Side-chain replacements in a minibinder against RegX3

The target was the sensory transduction protein RegX3 from Peptoniphilaceae, in a sequence that may represent only part of the protein: MRDYEILIAEDDESILHSIEIYLGNNDRYKTTGVSNGLDALEETKKKDYDLVIMDLMMPGMTGEDAIREIRRYSVVPILILSAKSEDLDKIMGLTLGADDYLTKPFNPMELLARVDAIIRRNHAYNSGEKDSEILIGDVKLLLDQRRVEVLGQSISLTPIEFQILALLMKHPGRVFSIEEIYEKIWKEPALDPKTVTVHIRRIREKIEVNPKHPRYIQVAWGLGYRFVNEKRSLENGKNQ

The starting design was a minibinder of 75 residues: MTLLQRFWAEWEKLYYKLRELQRQAEEDGVPLDEEERDRLFERWQKVDQYIDDYQEGDGTEEEFEALLEAILAED

Here is the predicted structure of the unmutated complex.
């Protein structure tokens, strides 16, 4: 078994130290702390991390800018830390590519549970769907490799993005409510429906020719999403 | 509140209104008001699209402020 490498970008030394203590209870977590976005960016280029914990409000390069830059070359899971008064910054961080958020102040159990869930989700051994391949239209999903191809081109998805896409593509035409998607992917009751819709937008940006008029991932009644079954779906009103 | 914050606030308000209509129909046996549901769902989809458009810079601040005001005037 290997250690999981966790990068913590937090300029407040007290908060950083607290996170290191909380995570240190799991001897498989190895933490590296940095105090600004530039050092976070440099660390993610230098070494493969299993999780980045990113404070949004840091001097110099902000957490938002760091997330944007990291996403140019990496799909590493990113958990953002945000003050309660910065609700828009949480959503903007998710829009730019973070996977989830945690509001400061946080209790140690909440932090550890969120980190454990992300690590398990990103490193889960998938032995139940070996060699499974799903092709719908131009989108090919390689479940055992956790890979996606669109028109034959490999597309990089974060673990959350891949899991959502896989959920929808395994059941084409089925509407999954925002709560169902959250519960199946995050393995807990939906806390914030905005999280799901932001990840859907990011997936659309990567797989749709025109994300604003999606061919594949469509919103549906029931406050949810479905992956359209592409097999000759429209023939003068045969659409269901 | 910033304009984006106002858009997300409306998105969330509509989401929970729709959730409550569904809950009342499924759990309390209240007949579903389909006209109200359809109106709220279309409004929610518009707000959802406007957020995406706004974040991508597909218009001016003044245009998006007018779109939000039109949404808020719908009652």

The site combined nonpolar surface with charged side chains. The binder's first helix ran past target L88 and I91, laid W8, W11 and Y15 against the target helix bearing P193, K194 and T197, and reached target I178 and E179. Its second helix placed F41 and W44 on a patch formed by target V219, A220, W221 and L223, then presented acidic residues to target R201, E205 and K212. All structures were computed, and each change in binding reflects how a structure prediction model rated the variant's interface, not a measurement.

The first variant combined L18G, E36K and D48T, and was predicted to be neutral. Glycine at binder position 18 gave up the leucine's packing on target W221 and only grazed L223. Threonine at 48 lost the aspartate's hydrogen bonds and its salt bridge to target R201, while position 36 made no lasting contact with either charge. Binder E56 picked up a salt bridge to R201, which may have offset the losses. The starting sequence remained the working design.

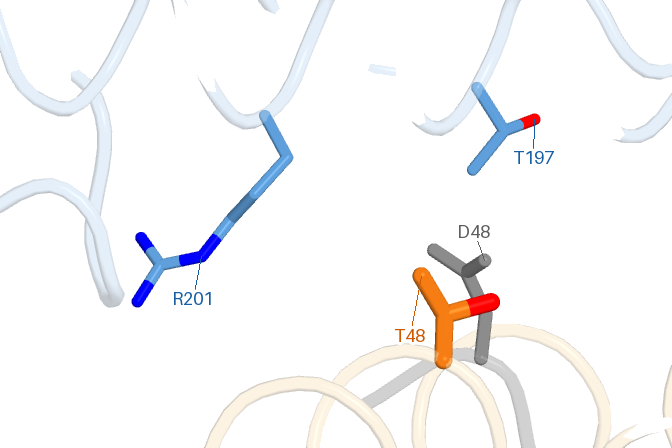
D48T is shown beside target T197 and R201, with the old side chain in gray, the new one in orange and the target's residues in blue. Throughout, dashed lines are the polar contacts of just the one model drawn; only those that persist from model to model count as bonds in the text.

D52W, in the second helix, was predicted to improve binding. The aspartate had rested on target R201, close to the like charge of E205. The tryptophan spread across target R201, R204, E205, P211 and K212 and hydrogen-bonded to E205, while binder Q55 gained a hydrogen bond to R201. Long charged side chains have hydrocarbon stems on which an indole ring can lie, so the gain plausibly came from added packing together with relief of repulsion. This variant became the working design.

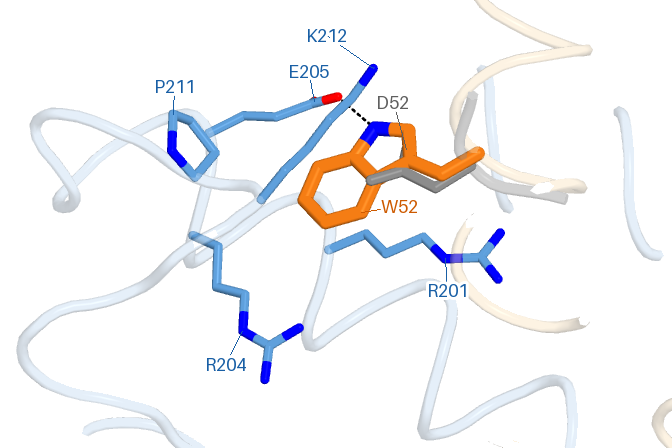
D52W is shown with target R201, R204, E205, P211 and K212.

Y15K, D48N and Q49E together were predicted to impair binding severely. In the working design, binder Y15 had lain against target I178 and P193 and hydrogen-bonded to E179, binder D48 had paired with target R201, and binder Q49 had touched target K212. The variant could not be placed on the target with confidence, so its contacts were unknown, and no single replacement could be blamed.

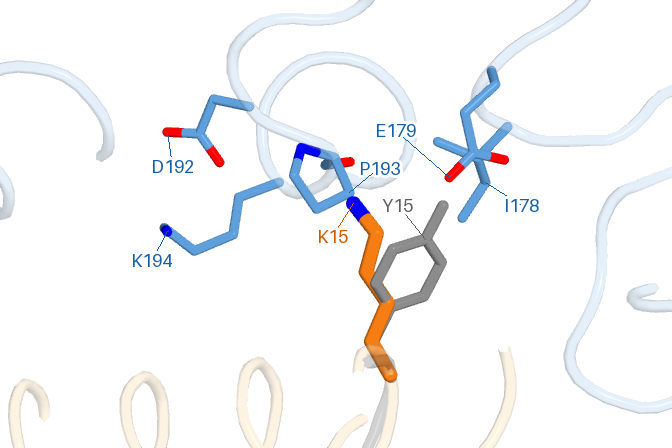
Y15K is shown near target I178, E179, D192, P193 and K194, with the variant laid onto the earlier design's pose.

At the same positions, Y15M, D48Q and Q49N had a strongly negative predicted effect. Again no reliable binding arrangement emerged. Methionine preserved nonpolar character at position 15 but lacked the tyrosine's ring and hydroxyl, and glutamine removed the charge at 48. Because the first variant had tolerated loss of that charge, position 15 or 49 seemed the likelier cause, although neither was changed alone.

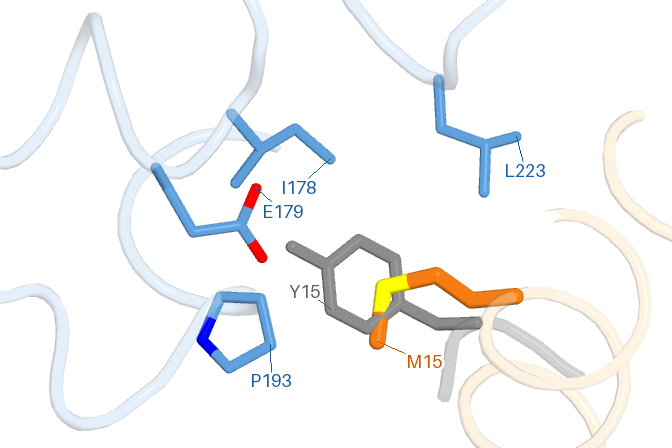
Y15M is shown with target I178, E179, P193 and L223.

With T2L, Y15W and F41Y, predicted binding was much weaker. The leucine, near the binder's amino terminus, added a contact with target L88. Tryptophan at 15 touched target I178, E179, P193 and L223 but lacked the tyrosine's hydrogen bond to E179. Tyrosine at 41 kept target V219 and W221 and lost A220. A bulkier ring at 15 or a hydroxyl on the nonpolar patch may have fitted poorly, but the effects could not be separated.

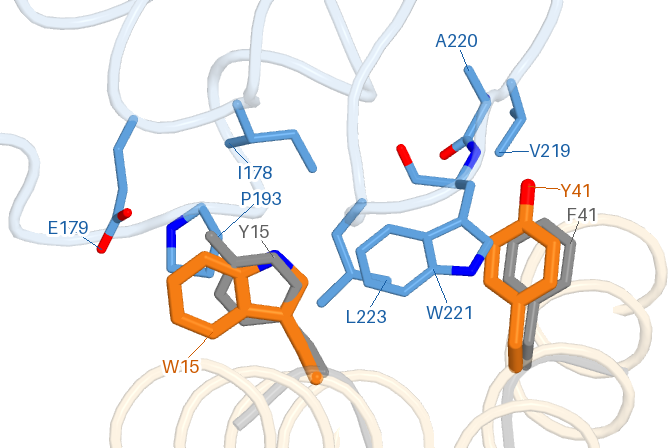
F41Y and Y15W are shown with target I178, E179, P193, V219, A220, W221 and L223.

W52K was predicted to be highly deleterious. Without the tryptophan that had spanned target R201, R204, E205, P211 and K212, the binder had no dependable position in the model. Lysine could in principle pair with E205, but it would bring a positive charge among three basic residues and offer little flat surface. Since both aspartate and lysine fared worse than tryptophan, this position appeared to favor a broad, uncharged ring.

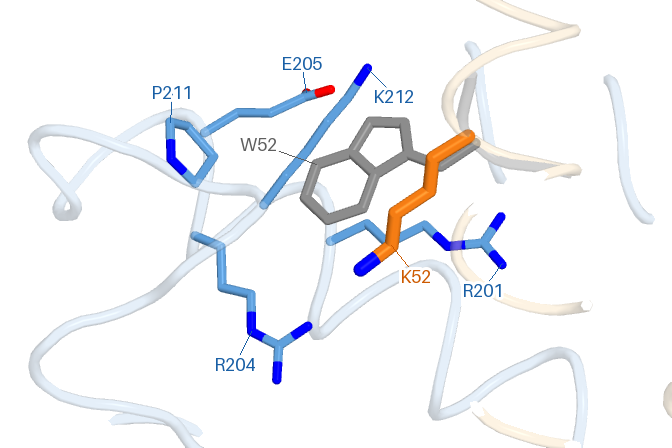
W52K is shown with target R201, R204, E205, P211 and K212, with the variant superimposed on the earlier design's pose.

Q5E, early in the first helix, left predicted binding about the same. Glutamate leaned on target L88 as the similarly shaped glutamine had. Elsewhere, binder D48 lost its salt bridge and backbone hydrogen bond to target R201 without evident cost, which suggested that this pairing contributed little. The replacement was not kept.

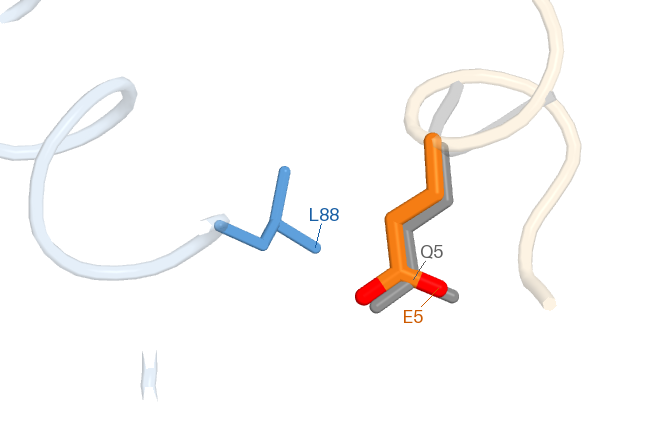
Q5E is shown beside target L88.

Q55E, near the end of the second helix, was predicted to be neutral. The glutamine's hydrogen bond to target R201 became a salt bridge. An exposed ion pair often gains little over a neutral hydrogen bond, because both charges must shed some water to meet, and that may have applied here. The working design kept its glutamine.

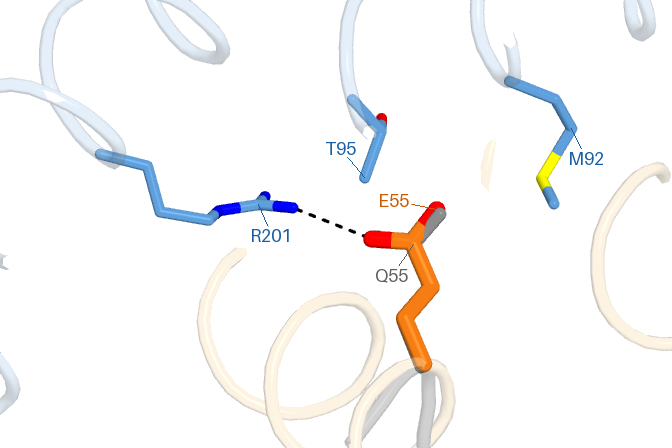
Q55E is shown with target M92, T95 and R201.

R37Q, in the second helix, had no appreciable predicted effect. The arginine had lain against target W221, whereas glutamine made no persistent contact with the target. The arginine's packing therefore seemed dispensable, and the working design stayed as it was.

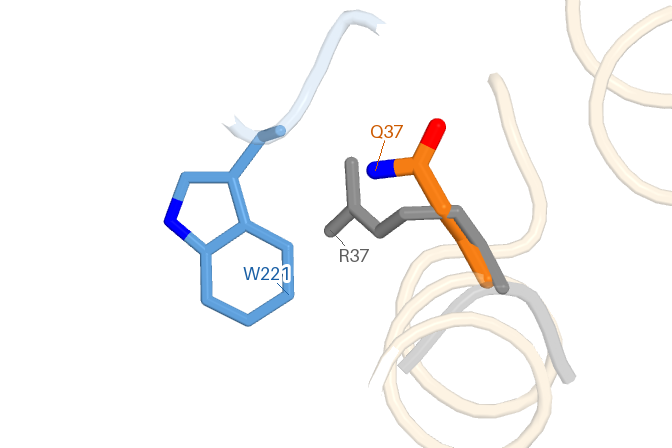
R37Q is shown beside target W221.

For R37K, the predicted effect was positive. Lysine lay against target W221 as arginine had, but the surrounding contacts changed. Binder L18 now touched W221 too, and binder Q22 settled against target G222 and hydrogen-bonded to its backbone, while binder D48 lost its links to target R201. As simply removing the arginine had not helped, the slimmer lysine may have retained contact with the indole while letting its neighbors close in. K37 joined W52 in the working design.

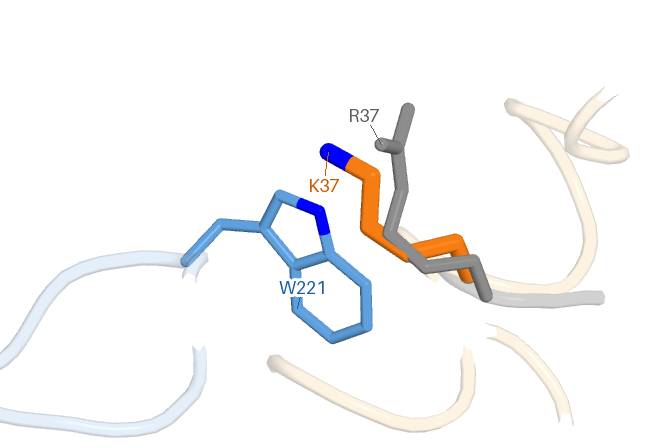
R37K is shown beside target W221.

Q5E, made on this new background, was again predicted to be neutral. The contact with target L88 persisted and nothing else shifted, so position 5 seemed indifferent to the choice between amide and acid. The variant was set aside.

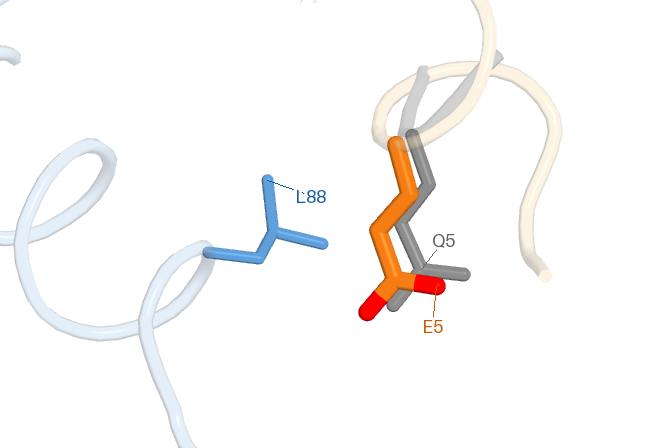
Q5E is shown with target L88.

E56R reversed a charge at the end of the second helix and left predicted binding essentially unchanged. Glutamate had paired with target K212 while lying near the like charge of E205, and arginine paired with E205 while lying near K212. Each thus had one attraction and one repulsion, which probably explained the even result. A few other contacts lapsed, including the hydrogen bond from binder Q22, and the replacement was not adopted.

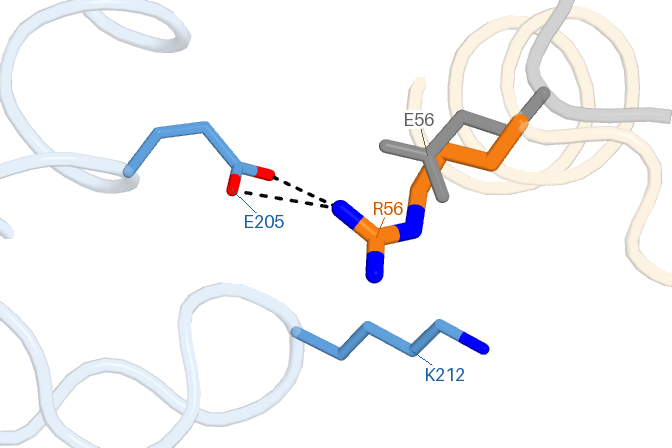
E56R is shown with target E205 and K212.

The combination of Q5E, Q55E and E56D was predicted to be beneficial. Binder E5 still touched target L88, binder E55 exchanged a hydrogen bond for a salt bridge with target R201, and binder D56 kept both the bridge to target K212 and the proximity to E205. Q5E and Q55E had each been neutral alone, the latter on an earlier working design, and E56D was never tested singly. The gain could have come from the shorter acid or from the combination, and the contacts did not settle which. All three replacements were carried forward.

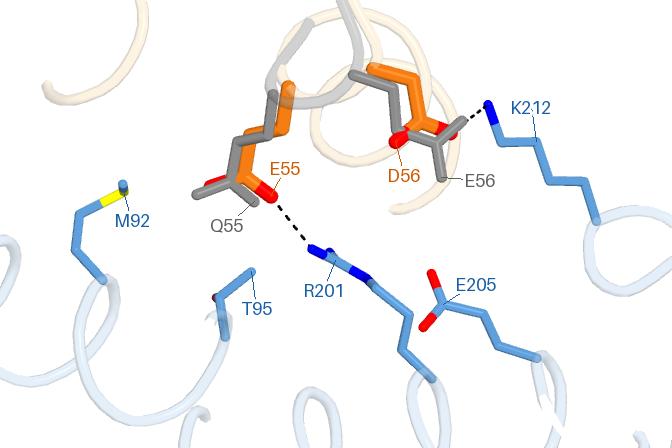
Q55E and E56D are shown with target M92, T95, R201, E205 and K212.

Q22Y, in the first helix, was predicted to impair binding greatly. The tyrosine kept the glutamine's contacts with target W221 and G222, including the backbone hydrogen bond, and even added L223. However, binder L18, L32 and K37 all lost their hold on target W221. The larger ring apparently disrupted the cluster around that tryptophan, gaining a contact of its own at its neighbors' expense. Glutamine was retained.

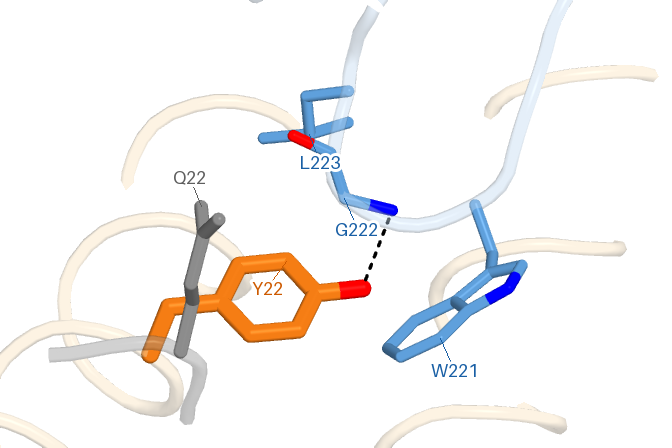
Q22Y is shown with target W221, G222 and L223.

With E12V, also in the first helix, predicted binding was neither stronger nor weaker. Glutamate had formed a salt bridge with target K194 while sitting near the like charge of D192, and valine simply rested against K194. Losing an attraction and a repulsion together may have balanced out. The working design kept E12.

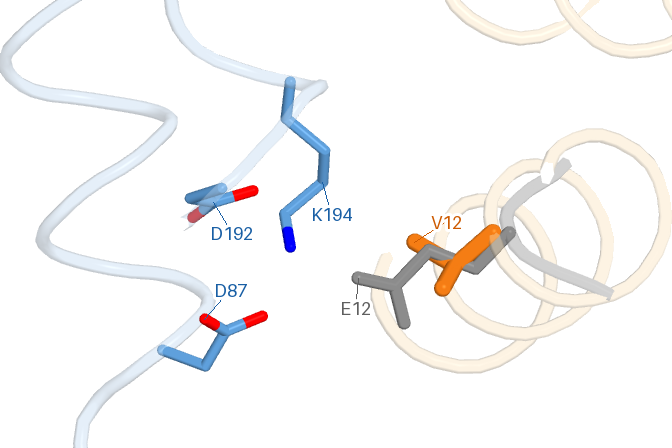
E12V is shown with target D87, D192 and K194.

L21M was predicted to be neutral. Neither side chain at this first-helix position made steady contact with the target, so the exchange of one nonpolar residue for another presumably had little means of affecting the interface. It was not carried forward.

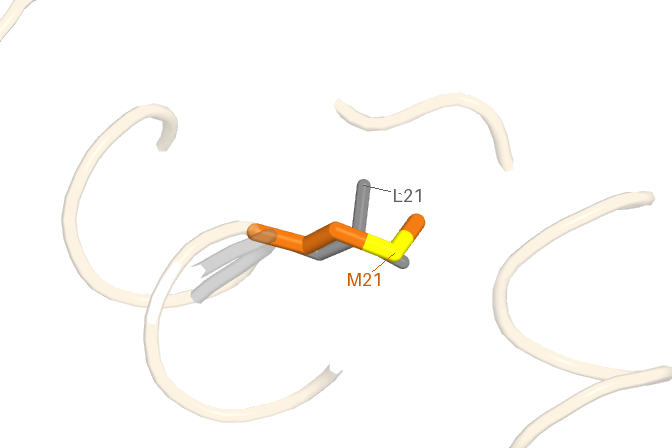
L21M is shown with no target residue close enough to be drawn.

F41V, in the second helix, had a large negative predicted effect. Phenylalanine had covered target V219, A220, W221 and L223, whereas valine maintained contact with none of them. Binder L18 also came away from target W221, and binder Q22 lost its packing on target G222. Valine was probably too short to reach the patch, and its branching close to the backbone is also less suited to a helix. Phenylalanine stayed.

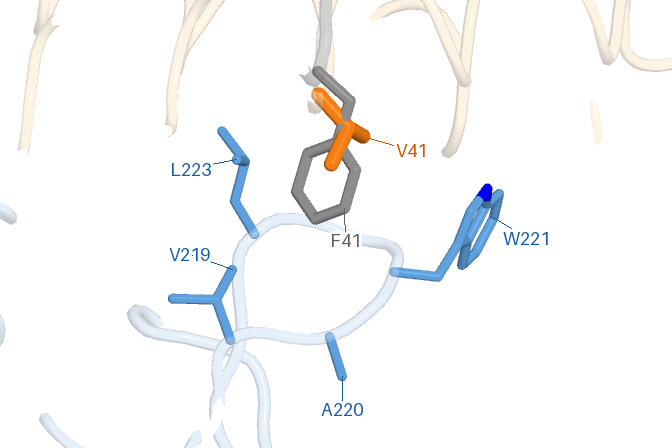
F41V is shown with target V219, A220, W221 and L223.

The best design overall carried Q5E, R37K, D52W, Q55E and E56D. Its interface was modelled with confidence, and its predicted binding was much stronger than that of the starting design. Its sequence was: MTLLERFWAEWEKLYYKLRELQRQAEEDGVPLDEEEKDRLFERWQKVDQYIWDYEDGDGTEEEFEALLEAILAED

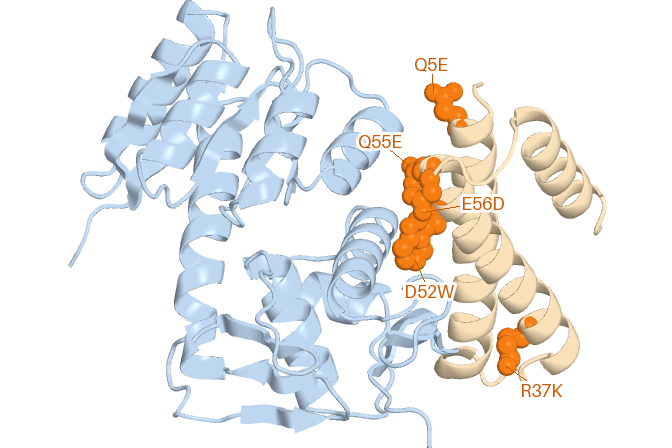
The whole final complex is shown with the target in pale blue, the binder in pale orange and the side chains that differ from the start as orange spheres.

Taken together, the predictions favored a binder with two aromatic anchors on its second helix: phenylalanine at 41 on the target patch from V219 to L223, and tryptophan at 52 across target R201, R204, E205, P211 and K212. Around target W221 they favored a close-fitting group, with lysine at binder position 37 and glutamine at 22 alongside L18 and L32. Tyrosine at 15, against target I178 and P193, appeared worth keeping, although it was only ever replaced along with other residues. Binder W8, W11 and W44 also lay in the modelled interface but went untested.

Charge was a less dependable guide. The predictions favored acids at binder positions 55 and 56, facing target R201 and K212, as part of a combination with E5, while single changes of charge at 5, 12, 55 and 56 made little difference. The replacements they most clearly disfavored were a small side chain at 41, a charged residue in place of the ring at 52, and a bulky ring at 22 that cost its neighbors their contacts with target W221.